# Mutating a minibinder against a bacterial DUF488 family protein

The target is a bacterial DUF488 family protein.

Target sequence: MANIIYKRVYDLDESDRQRVLVDRLWPRGKSKEELNIIEWAKDITPSTELRQNYHKGKLVYLDFAAAYQRELENNDEAAAFIAKLNELLNNGDVTLTYTSKDVEHSHMPTLRNFIAKKIPR

Starting binder sequence: QRPALNADGTLNLDALDSFVENKGSRYTSYLLEVMRRNGADDDTIDRVIDRVAEAMLLAFAFVFNVTLTDEQERQAKRLLRRYLRREARRQ

A model of the two together, with the target as the first chain:
């Protein structure tokens, strides 16, 4: 059974063959060749407005996470992403890569839970 | 770090306790901030505790790379809510 793997962009290695970037912004210091992603899934990350409001301190984490969950539930691109991810898993493991260092207070716990509910493994 | 599940597949309560010990204070800070903005009546506090416990659970699951059964999630949330209620009463 193929696995979904979650790694920071700085922890990627040659075993990560199917790489999907799940961040809105391109990681600093990484060329396209170095990152070697097959998909940049910007449209399933928090909206620009939501991300900026959280970054500026206008939202506490709880409200940011709840808003992001609602964005995922109402976003046709999220459904399309789930279908694509199922397709990629037929070819082997998929690494969802992200930049956030403080992962507990990022979009990643919410995204992982959303994926886990849609693709039970 | 400790595994999230014991060898028999049950939830490792020591791993959850360690997560609370190491990470719990930031979630208590969220609880206090929301209580400050929304007041301190019991119903509001309970709703906030439920939201914070859910956030803690999702963070725990991500950090430990574990998918919990519904029963294990209920067990974990019960312990997290107990911790948060204790912290709310200290205020």
């Amino acid at each position: 059974m193929a696995n979904i793997i979650y790694k920071r962009v700085y922890d990627l290695d040659e075993s990560d063959r199917q790489r999907v970037l799940v961040d809105r912004l391109w990681p600093r210091g990484k060329s396209k060749e170095e990152l070697n992603i097959i998909e940049w899934a910007k449209d399933i990350t928090p909206s620009t407005e939501l991300r900026q409001n959280y970054h500026k301190g206008k939202l506490v984490y709880l409200d940011f996470a709840a808003a992001y969950q609602r964005e995922l539930e109402n976003n046709d691109e999220a459904a399309a992403f789930i279908a694509k991810l199922n397709e990629l898993l037929n070819n082997g493991d998929v690494t969802l890569t992200y930049t956030s260092k403080d992962v507990e207070h990022s979009h990643m716990p919410t995204l992982r839970n959303f994926i886990a509910k849609k693709i039970p493994r | 770090q400790r595994p999230a599940l014991n060898a028999d597949g049950t939830l490792n309560l020591d791993a959850l306790d360690s997560f609370v010990e190491n990470k719990g204070s930031r979630y208590t800070s969220y609880l206090l901030e929301v209580m400050r903005r929304n007041g301190a009546d019991d119903d509001t506090i309970d709703r906030v505790i439920d939201r914070v416990a859910e956030a803690m659970l999702l963070a725990f699951a991500f950090v430990f790379n574990v998918t919990l059964t519904d029963e294990q999630e209920r067990q974990a949330k019960r312990l997290l809510r107990r911790y948060l209620r204790r912290e709310a009463r200290r205020q």

Every structure described here, and every gain, loss or lack of effect, is estimated by computation rather than measured.

## Trial 1

Q: The binder's Phe62, on helix 2, nestles among the target's Tyr6, Tyr98, Val103, Met108, Pro109 and Arg112. What happens on mutating Phe62 to Tyr?

A: Predicted affinity falls sharply. The variant cannot be placed on the target with confidence, so its contacts are unknown. A plausible inference is that this largely nonpolar pocket accommodates an added hydroxyl poorly.

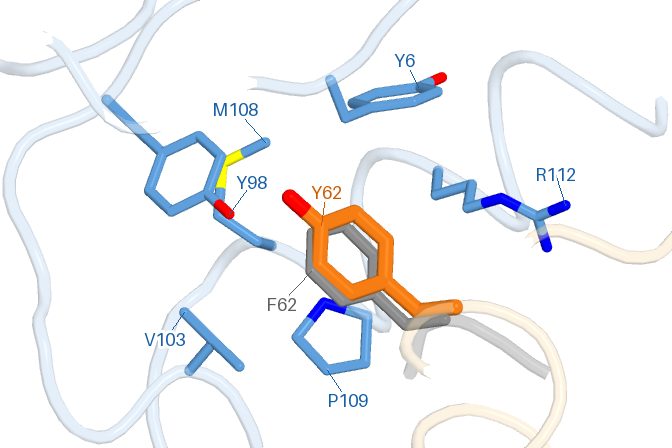
Phe62 to Tyr, overlaid on the parent's pose near the target's Tyr6, Tyr98 and Met108, with the old side chain gray, the new one orange and target residues blue. Each close-up shows one of several predicted models, with close polar atoms joined by dashes; the text counts only contacts that most of the models share.

## Trial 2

Q: Arg26, on the binder's helix 1, forms a salt bridge with the target's Asp102, and both rests against and hydrogen-bonds to its His105. How does Arg26 to Tyr fare?

A: The mutation is predicted to be strongly deleterious. Tyrosine still lies against His105, but the salt bridge and hydrogen bond are gone, and the ring apparently supplies nothing to replace them.

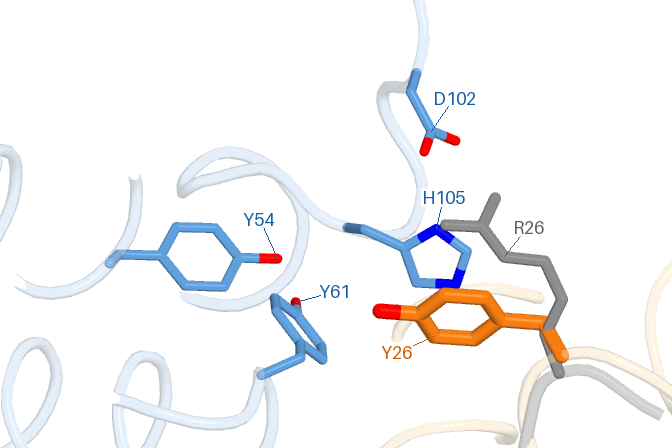
Arg26 to Tyr, with the target's Tyr54, Tyr61, Asp102 and His105.

## Trial 3

Q: What about Arg26 to Lys, which puts a different positive group where the binder meets the target's Asp102 and His105?

A: Predicted affinity falls, though less than with tyrosine. Lysine keeps the salt bridge and still touches His105, and the binder's Glu33 gains contact with the target's Val60. The hydrogen bond to His105 is lost, suggesting that arginine's broad guanidinium group serves both partners better than a single amine does.

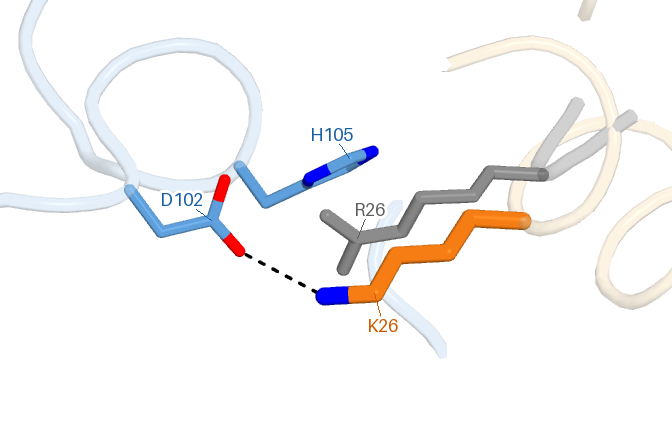
Arg26 to Lys, with the target's Asp102 and His105.

## Trial 4

Q: Arg26 to Glu reverses the binder's charge beside those same target residues, Asp102 and His105. What follows?

A: A large fall in predicted affinity follows, and the starting design remains the parent. Glutamate touches His105 but brings a negative charge close to Asp102, probably turning attraction into repulsion.

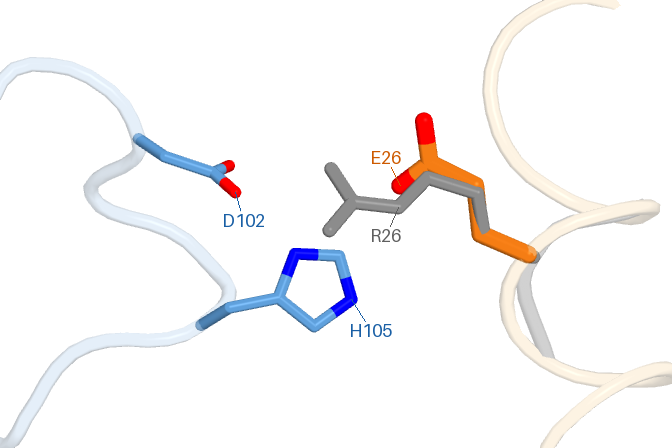
Arg26 to Glu, with the target's Asp102 and His105.

## Trial 5

Q: The binder's Tyr30, on helix 1, lies against the target's Tyr61, Leu62 and His105, and hydrogen-bonds to that histidine. What does Tyr30 to Asp do?

A: It is predicted to be beneficial, and this variant becomes the parent. Asp30 touches the target's Val60 and hydrogen-bonds to the backbone of Tyr61. Elsewhere, the binder's Phe19 meets the target's Glu104 and its Glu33 meets Val60, while its Arg51 loses a hydrogen bond to the backbone of Leu62. A short carboxylate is a good partner for a backbone NH, and removing the bulky ring may also let helix 1 settle more favorably.

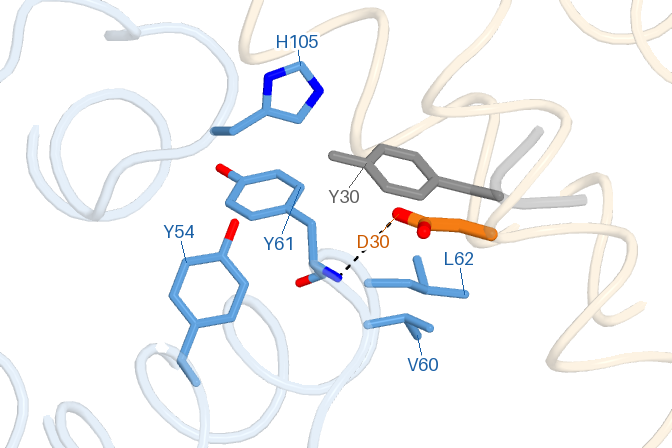
Tyr30 to Asp, with the target's Val60, Tyr61, Leu62 and His105.

## Trial 6

Q: Arg90, on the binder's helix 3, has no lasting contact with the target. What is the effect of Arg90 to Ala?

A: The effect is predicted to be neutral, and the parent keeps arginine. Alanine makes no lasting contact either, as fits a position away from the interface.

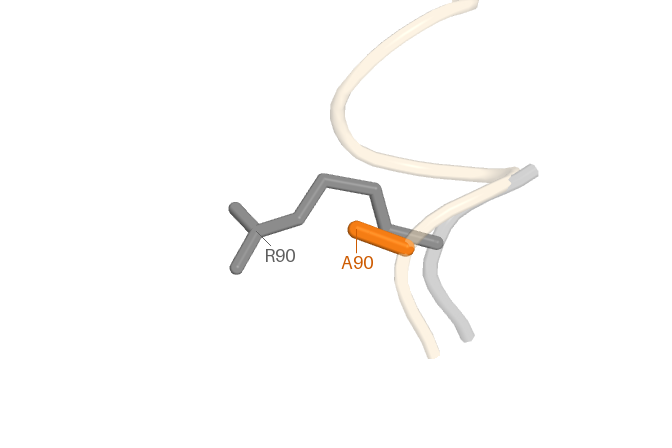
Arg90 to Ala, with no target residue near enough to draw.

## Trial 7

Q: In the parent, the loop residue Asn65 only grazes the target's Arg112. What comes of Asn65 to Asp?

A: Predicted affinity holds about steady, so the mutation is not kept. Asp65 does form a salt bridge with Arg112. The cost of drawing water away from both charges may cancel the attraction.

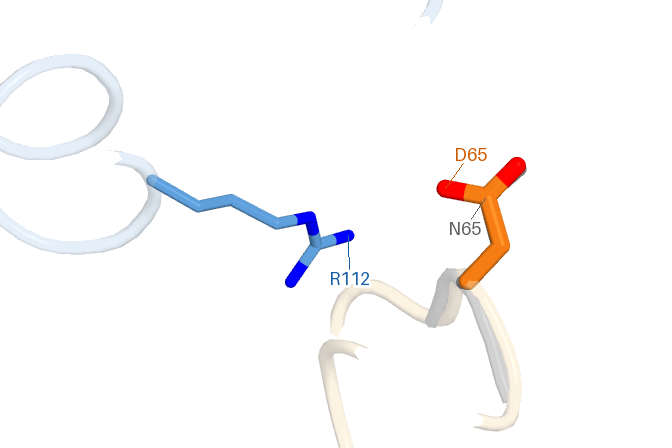
Asn65 to Asp, with the target's Arg112.

## Trial 8

Q: With Asp30 in place, the binder's Arg26 pairs with the target's Asp102 and leans on His105. How does Arg26 to Phe compare?

A: It is predicted to be neutral, and arginine stays. Phenylalanine gives up the salt bridge but lies against the target's Tyr61 as well as His105. The binder's Asp30 gains contact with Tyr61 and a hydrogen bond to the backbone of Leu62, while its Phe19 and Tyr27 lose touch with Glu104 and His105, respectively.

The new contacts may offset the lost ones. Tyrosine was tried here in a different parent, so the gap between the two rings cannot be pinned on the hydroxyl alone.

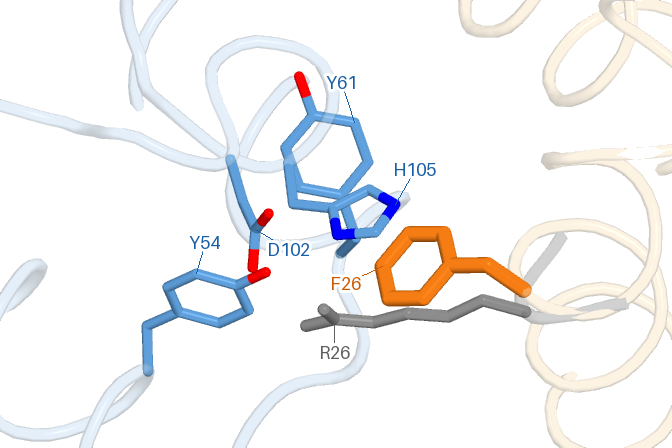
Arg26 to Phe, with the target's Tyr54, Tyr61, Asp102 and His105.

## Trial 9

Q: Leu58, on the binder's helix 2, rests against the target's Asn113. What does Leu58 to Asn, a polar replacement of similar size, bring?

A: Predicted affinity hardly moves, and the parent is unchanged. Asn58 touches the target's Pro109 and Asn113, and the binder's Asp30 gains a hydrogen bond to the backbone of the target's Leu62. This position does not seem to require a hydrophobic side chain.

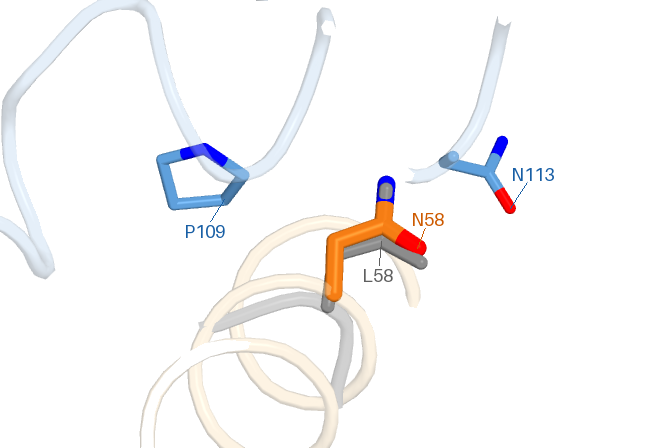
Leu58 to Asn, with the target's Pro109 and Asn113.

## Trial 10

Q: The binder's Phe62 still sits among the target's Tyr6, Tyr98, Val103, Met108, Pro109 and Arg112. What does Phe62 to Tyr do in the parent carrying Asp30?

A: It is predicted to be deleterious, though less severely than before. Tyrosine keeps the same neighbors and hydrogen-bonds to Tyr98. The binder's Asp30 also gains a hydrogen bond to the target's His105, while its Phe19 leaves Glu104. The bond to Tyr98 probably fails to repay the cost of burying a hydroxyl.

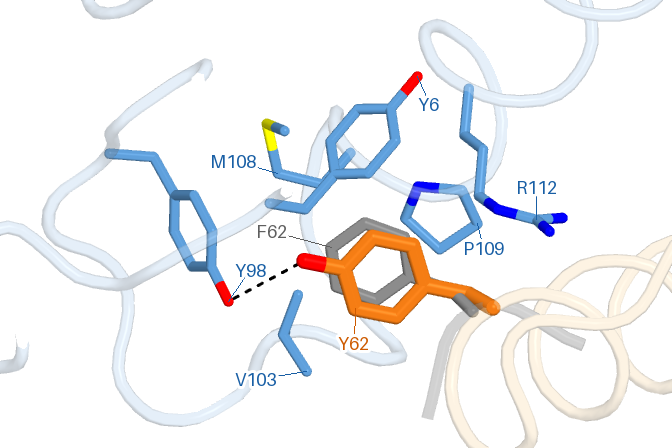
Phe62 to Tyr, with the target's Tyr6, Tyr98, Val103, Met108, Pro109 and Arg112.

## Trial 11

Q: Val63, on the binder's helix 2, touches the target's Glu104. What happens with Val63 to Arg?

A: Predicted affinity rises, and Arg63 joins Asp30 in the new parent. Arginine forms a salt bridge with Glu104, likely suiting that carboxylate better than a nonpolar valine does.

Hydrogen bonds shift elsewhere and may contribute. The binder's Asp30 now bonds to the target's His105, and its Arg51 and Asn65 bond to the target backbone at Leu62 and Ile4, respectively. Meanwhile, the binder's Phe19 and Lys23 no longer press against Glu104, though Lys23 keeps its salt bridge, and the backbone of its Ala61 loses a bond to Arg112.

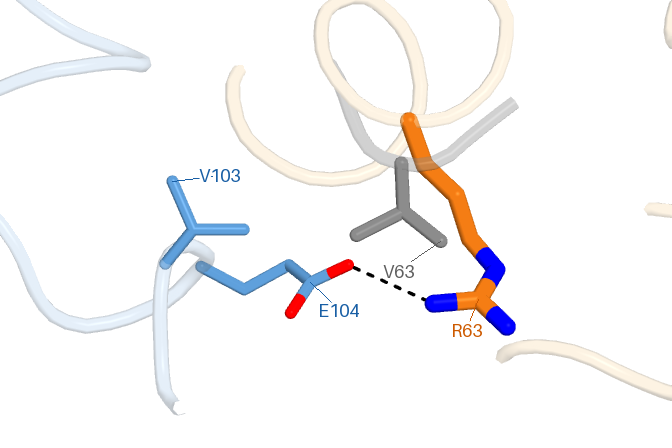
Val63 to Arg, with the target's Val103 and Glu104.

## Trial 12

Q: The binder's Val34, on helix 1, sits against the target's Val60. How does Val34 to Ser turn out?

A: The mutation is predicted to be neutral and is not carried forward. Serine only brushes the target's Leu62, while the binder's Arg37 gains a hydrogen bond to the target backbone at Gly57. Either the valine contact is worth little or the new bond may make up for it.

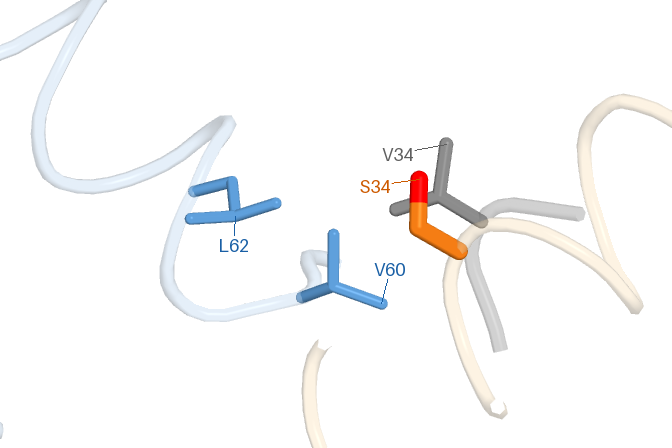
Val34 to Ser, with the target's Val60 and Leu62.

## Trial 13

Q: Asn38, farther along the binder's helix 1, makes no consistent contact with the target. What results from Asn38 to Lys?

A: Predicted affinity stays about level, and Asn38 remains. Lysine makes only glancing contact with the target's Asp63, presumably too little for the opposite charges to matter.

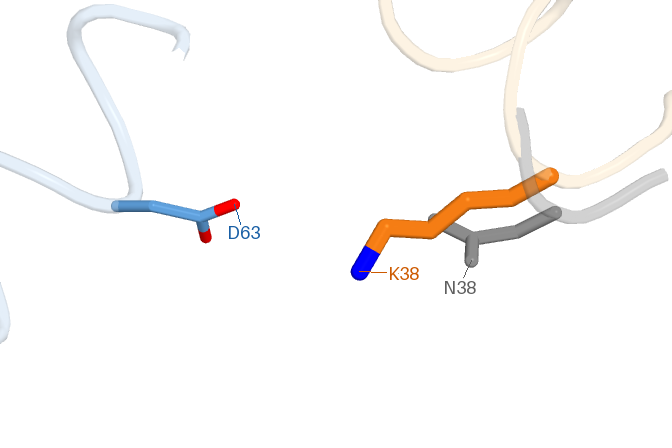
Asn38 to Lys, with the target's Asp63.

## Trial 14

Q: Ala88, on the binder's helix 3, has no regular partner on the target. What does Ala88 to Val do?

A: It is predicted to be neutral, leaving the parent as it is. Valine finds no partner either, so its extra bulk seems irrelevant to the interface.

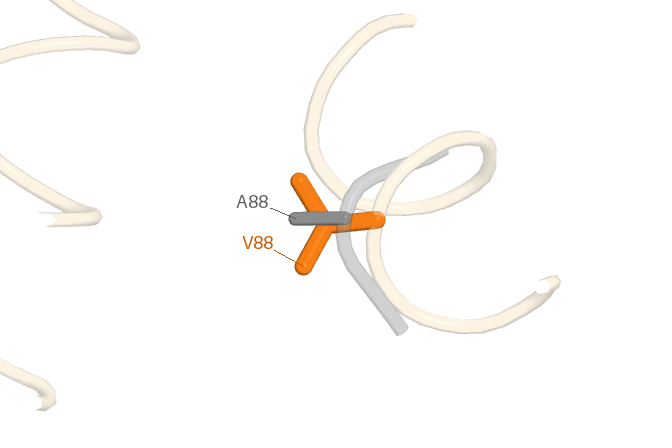
Ala88 to Val, with no target residue near enough to draw.

## Trial 15

Q: The binder's Ala59, on helix 2, lies against the target's Glu104. What is the effect of Ala59 to Ile?

A: Predicted affinity falls. Isoleucine reaches the target's Tyr61 and Pro109 as well as Glu104, and the target's His105 trades a hydrogen bond with the binder's Asp30 for one with Arg26. The added contacts do not themselves explain the loss, but a branched side chain may crowd a space that suits a methyl group.

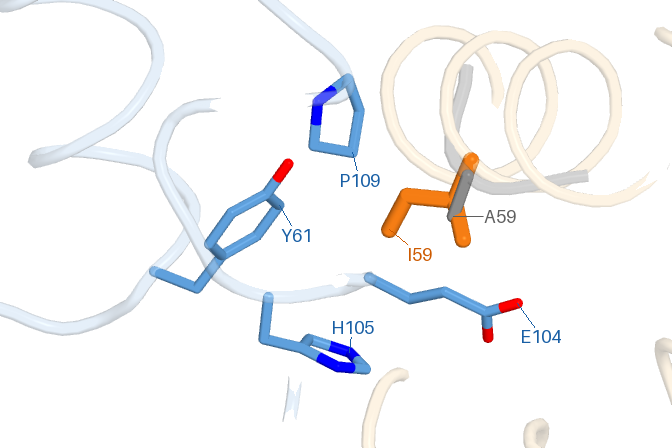
Ala59 to Ile, with the target's Tyr61, Glu104, His105 and Pro109.

## Trial 16

Q: Tyr27, on the binder's helix 1, rests on the target's His105 and hydrogen-bonds to the backbone of Glu104. How does Tyr27 to Glu fare?

A: This mutation is predicted to be deleterious. Glutamate hydrogen-bonds to His105, but both tyrosine contacts disappear. The binder's Asp30 loses its own bond to His105, while its Arg63 settles against Glu104. The ring and its backbone bond are probably worth more than their replacement, and another negative charge near Glu104 may add to the cost.

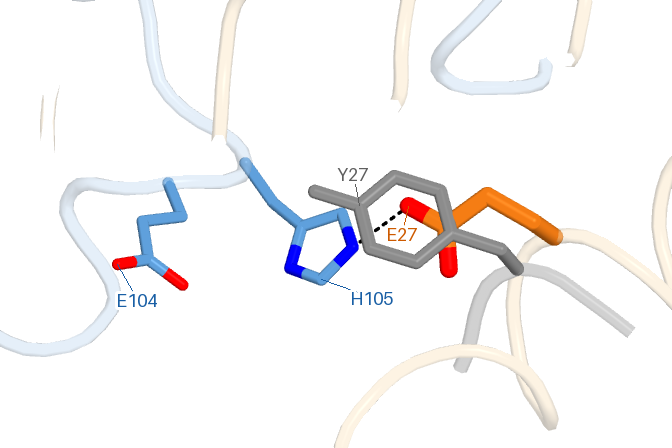
Tyr27 to Glu, with the target's Glu104 and His105.

## Trial 17

Q: And Tyr27 to Ala, which puts a small, uncharged residue where the binder's ring meets the target's Glu104 and His105?

A: Here too predicted affinity falls. Alanine makes no lasting contact with the target. Since no charge is added, the result suggests that the tyrosine's own interactions matter, though it does not separate ring from hydroxyl.

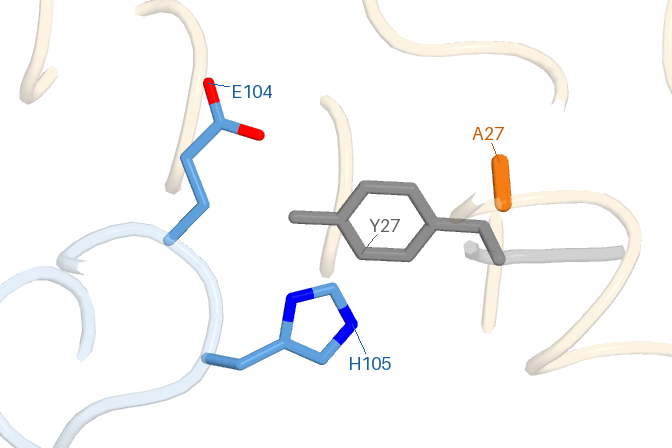
Tyr27 to Ala, with the target's Glu104 and His105.

## Trial 18

Q: The binder's Leu58 still touches the target's Asn113 from helix 2. What comes of Leu58 to Phe?

A: The change is predicted to be deleterious. Phenylalanine touches Pro109 and Asn113, and the binder's Tyr27 and Arg63 gain close contact with the target's Tyr61 and Glu104. However, the binder's Asp30, Arg51 and Asn65 lose their respective hydrogen bonds to His105 and the backbones of Leu62 and Ile4. Asparagine reaches the same neighbors without penalty in an earlier parent, so the ring's bulk may be nudging the binder out of position.

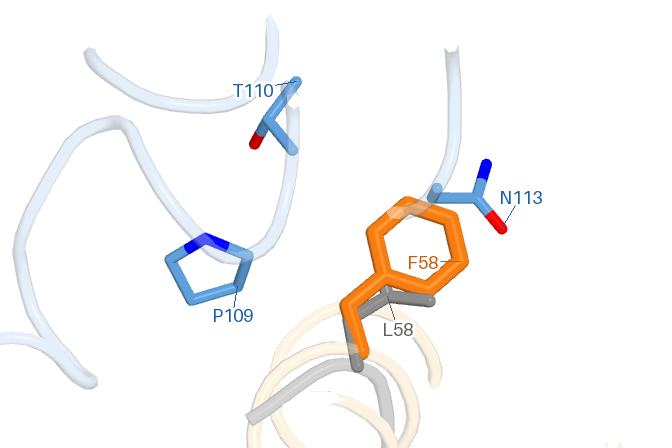
Leu58 to Phe, with the target's Pro109, Thr110 and Asn113.

## The best design and what the target wants

The best design carries Tyr30 to Asp and Val63 to Arg. Its predicted affinity is far above that of the start, and its interface is modelled with confidence.

Final binder sequence: QRPALNADGTLNLDALDSFVENKGSRYTSDLLEVMRRNGADDDTIDRVIDRVAEAMLLAFAFRFNVTLTDEQERQAKRLLRRYLRREARRQ

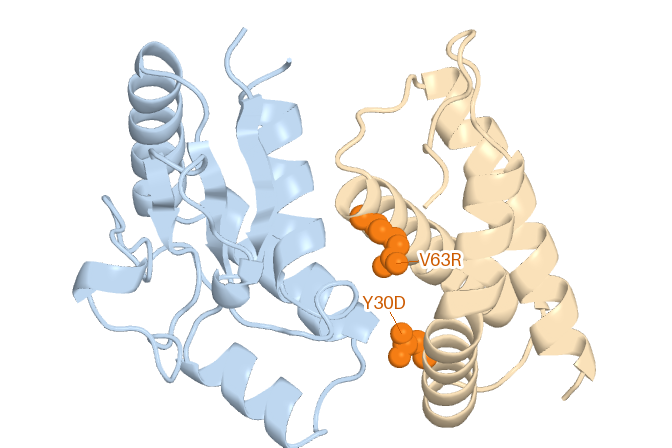
The final complex, with the target pale blue, the binder pale orange and the mutated side chains, Asp30 and Arg63, as orange spheres.

On the binder's helix 2, the predictions favor phenylalanine at position 62, in the target pocket lined by Tyr6, Tyr98, Val103, Met108, Pro109 and Arg112. Beside it they favor arginine at 63 to pair with the target's Glu104, a small residue at 59 and a medium-sized one at 58.

On helix 1, they favor tyrosine at 27, against the target's Glu104 and His105, and aspartate over tyrosine at 30. Arginine at 26 suits the target's Asp102, although phenylalanine does about as well with Asp30 present. The binder's Lys23, Arg51, Val52 and Val66 also contact the target in the model, but their worth is untested.

The predictions argue against a hydroxyl on the ring at binder position 62, a negative charge at 26, loss of the tyrosine at 27, and extra bulk at 58 or 59. Lysine and tyrosine at 26 also fare poorly in the starting design. The mutations tried at 34, 38, 65, 88 and 90 leave predicted affinity about the same, even when one adds a salt bridge.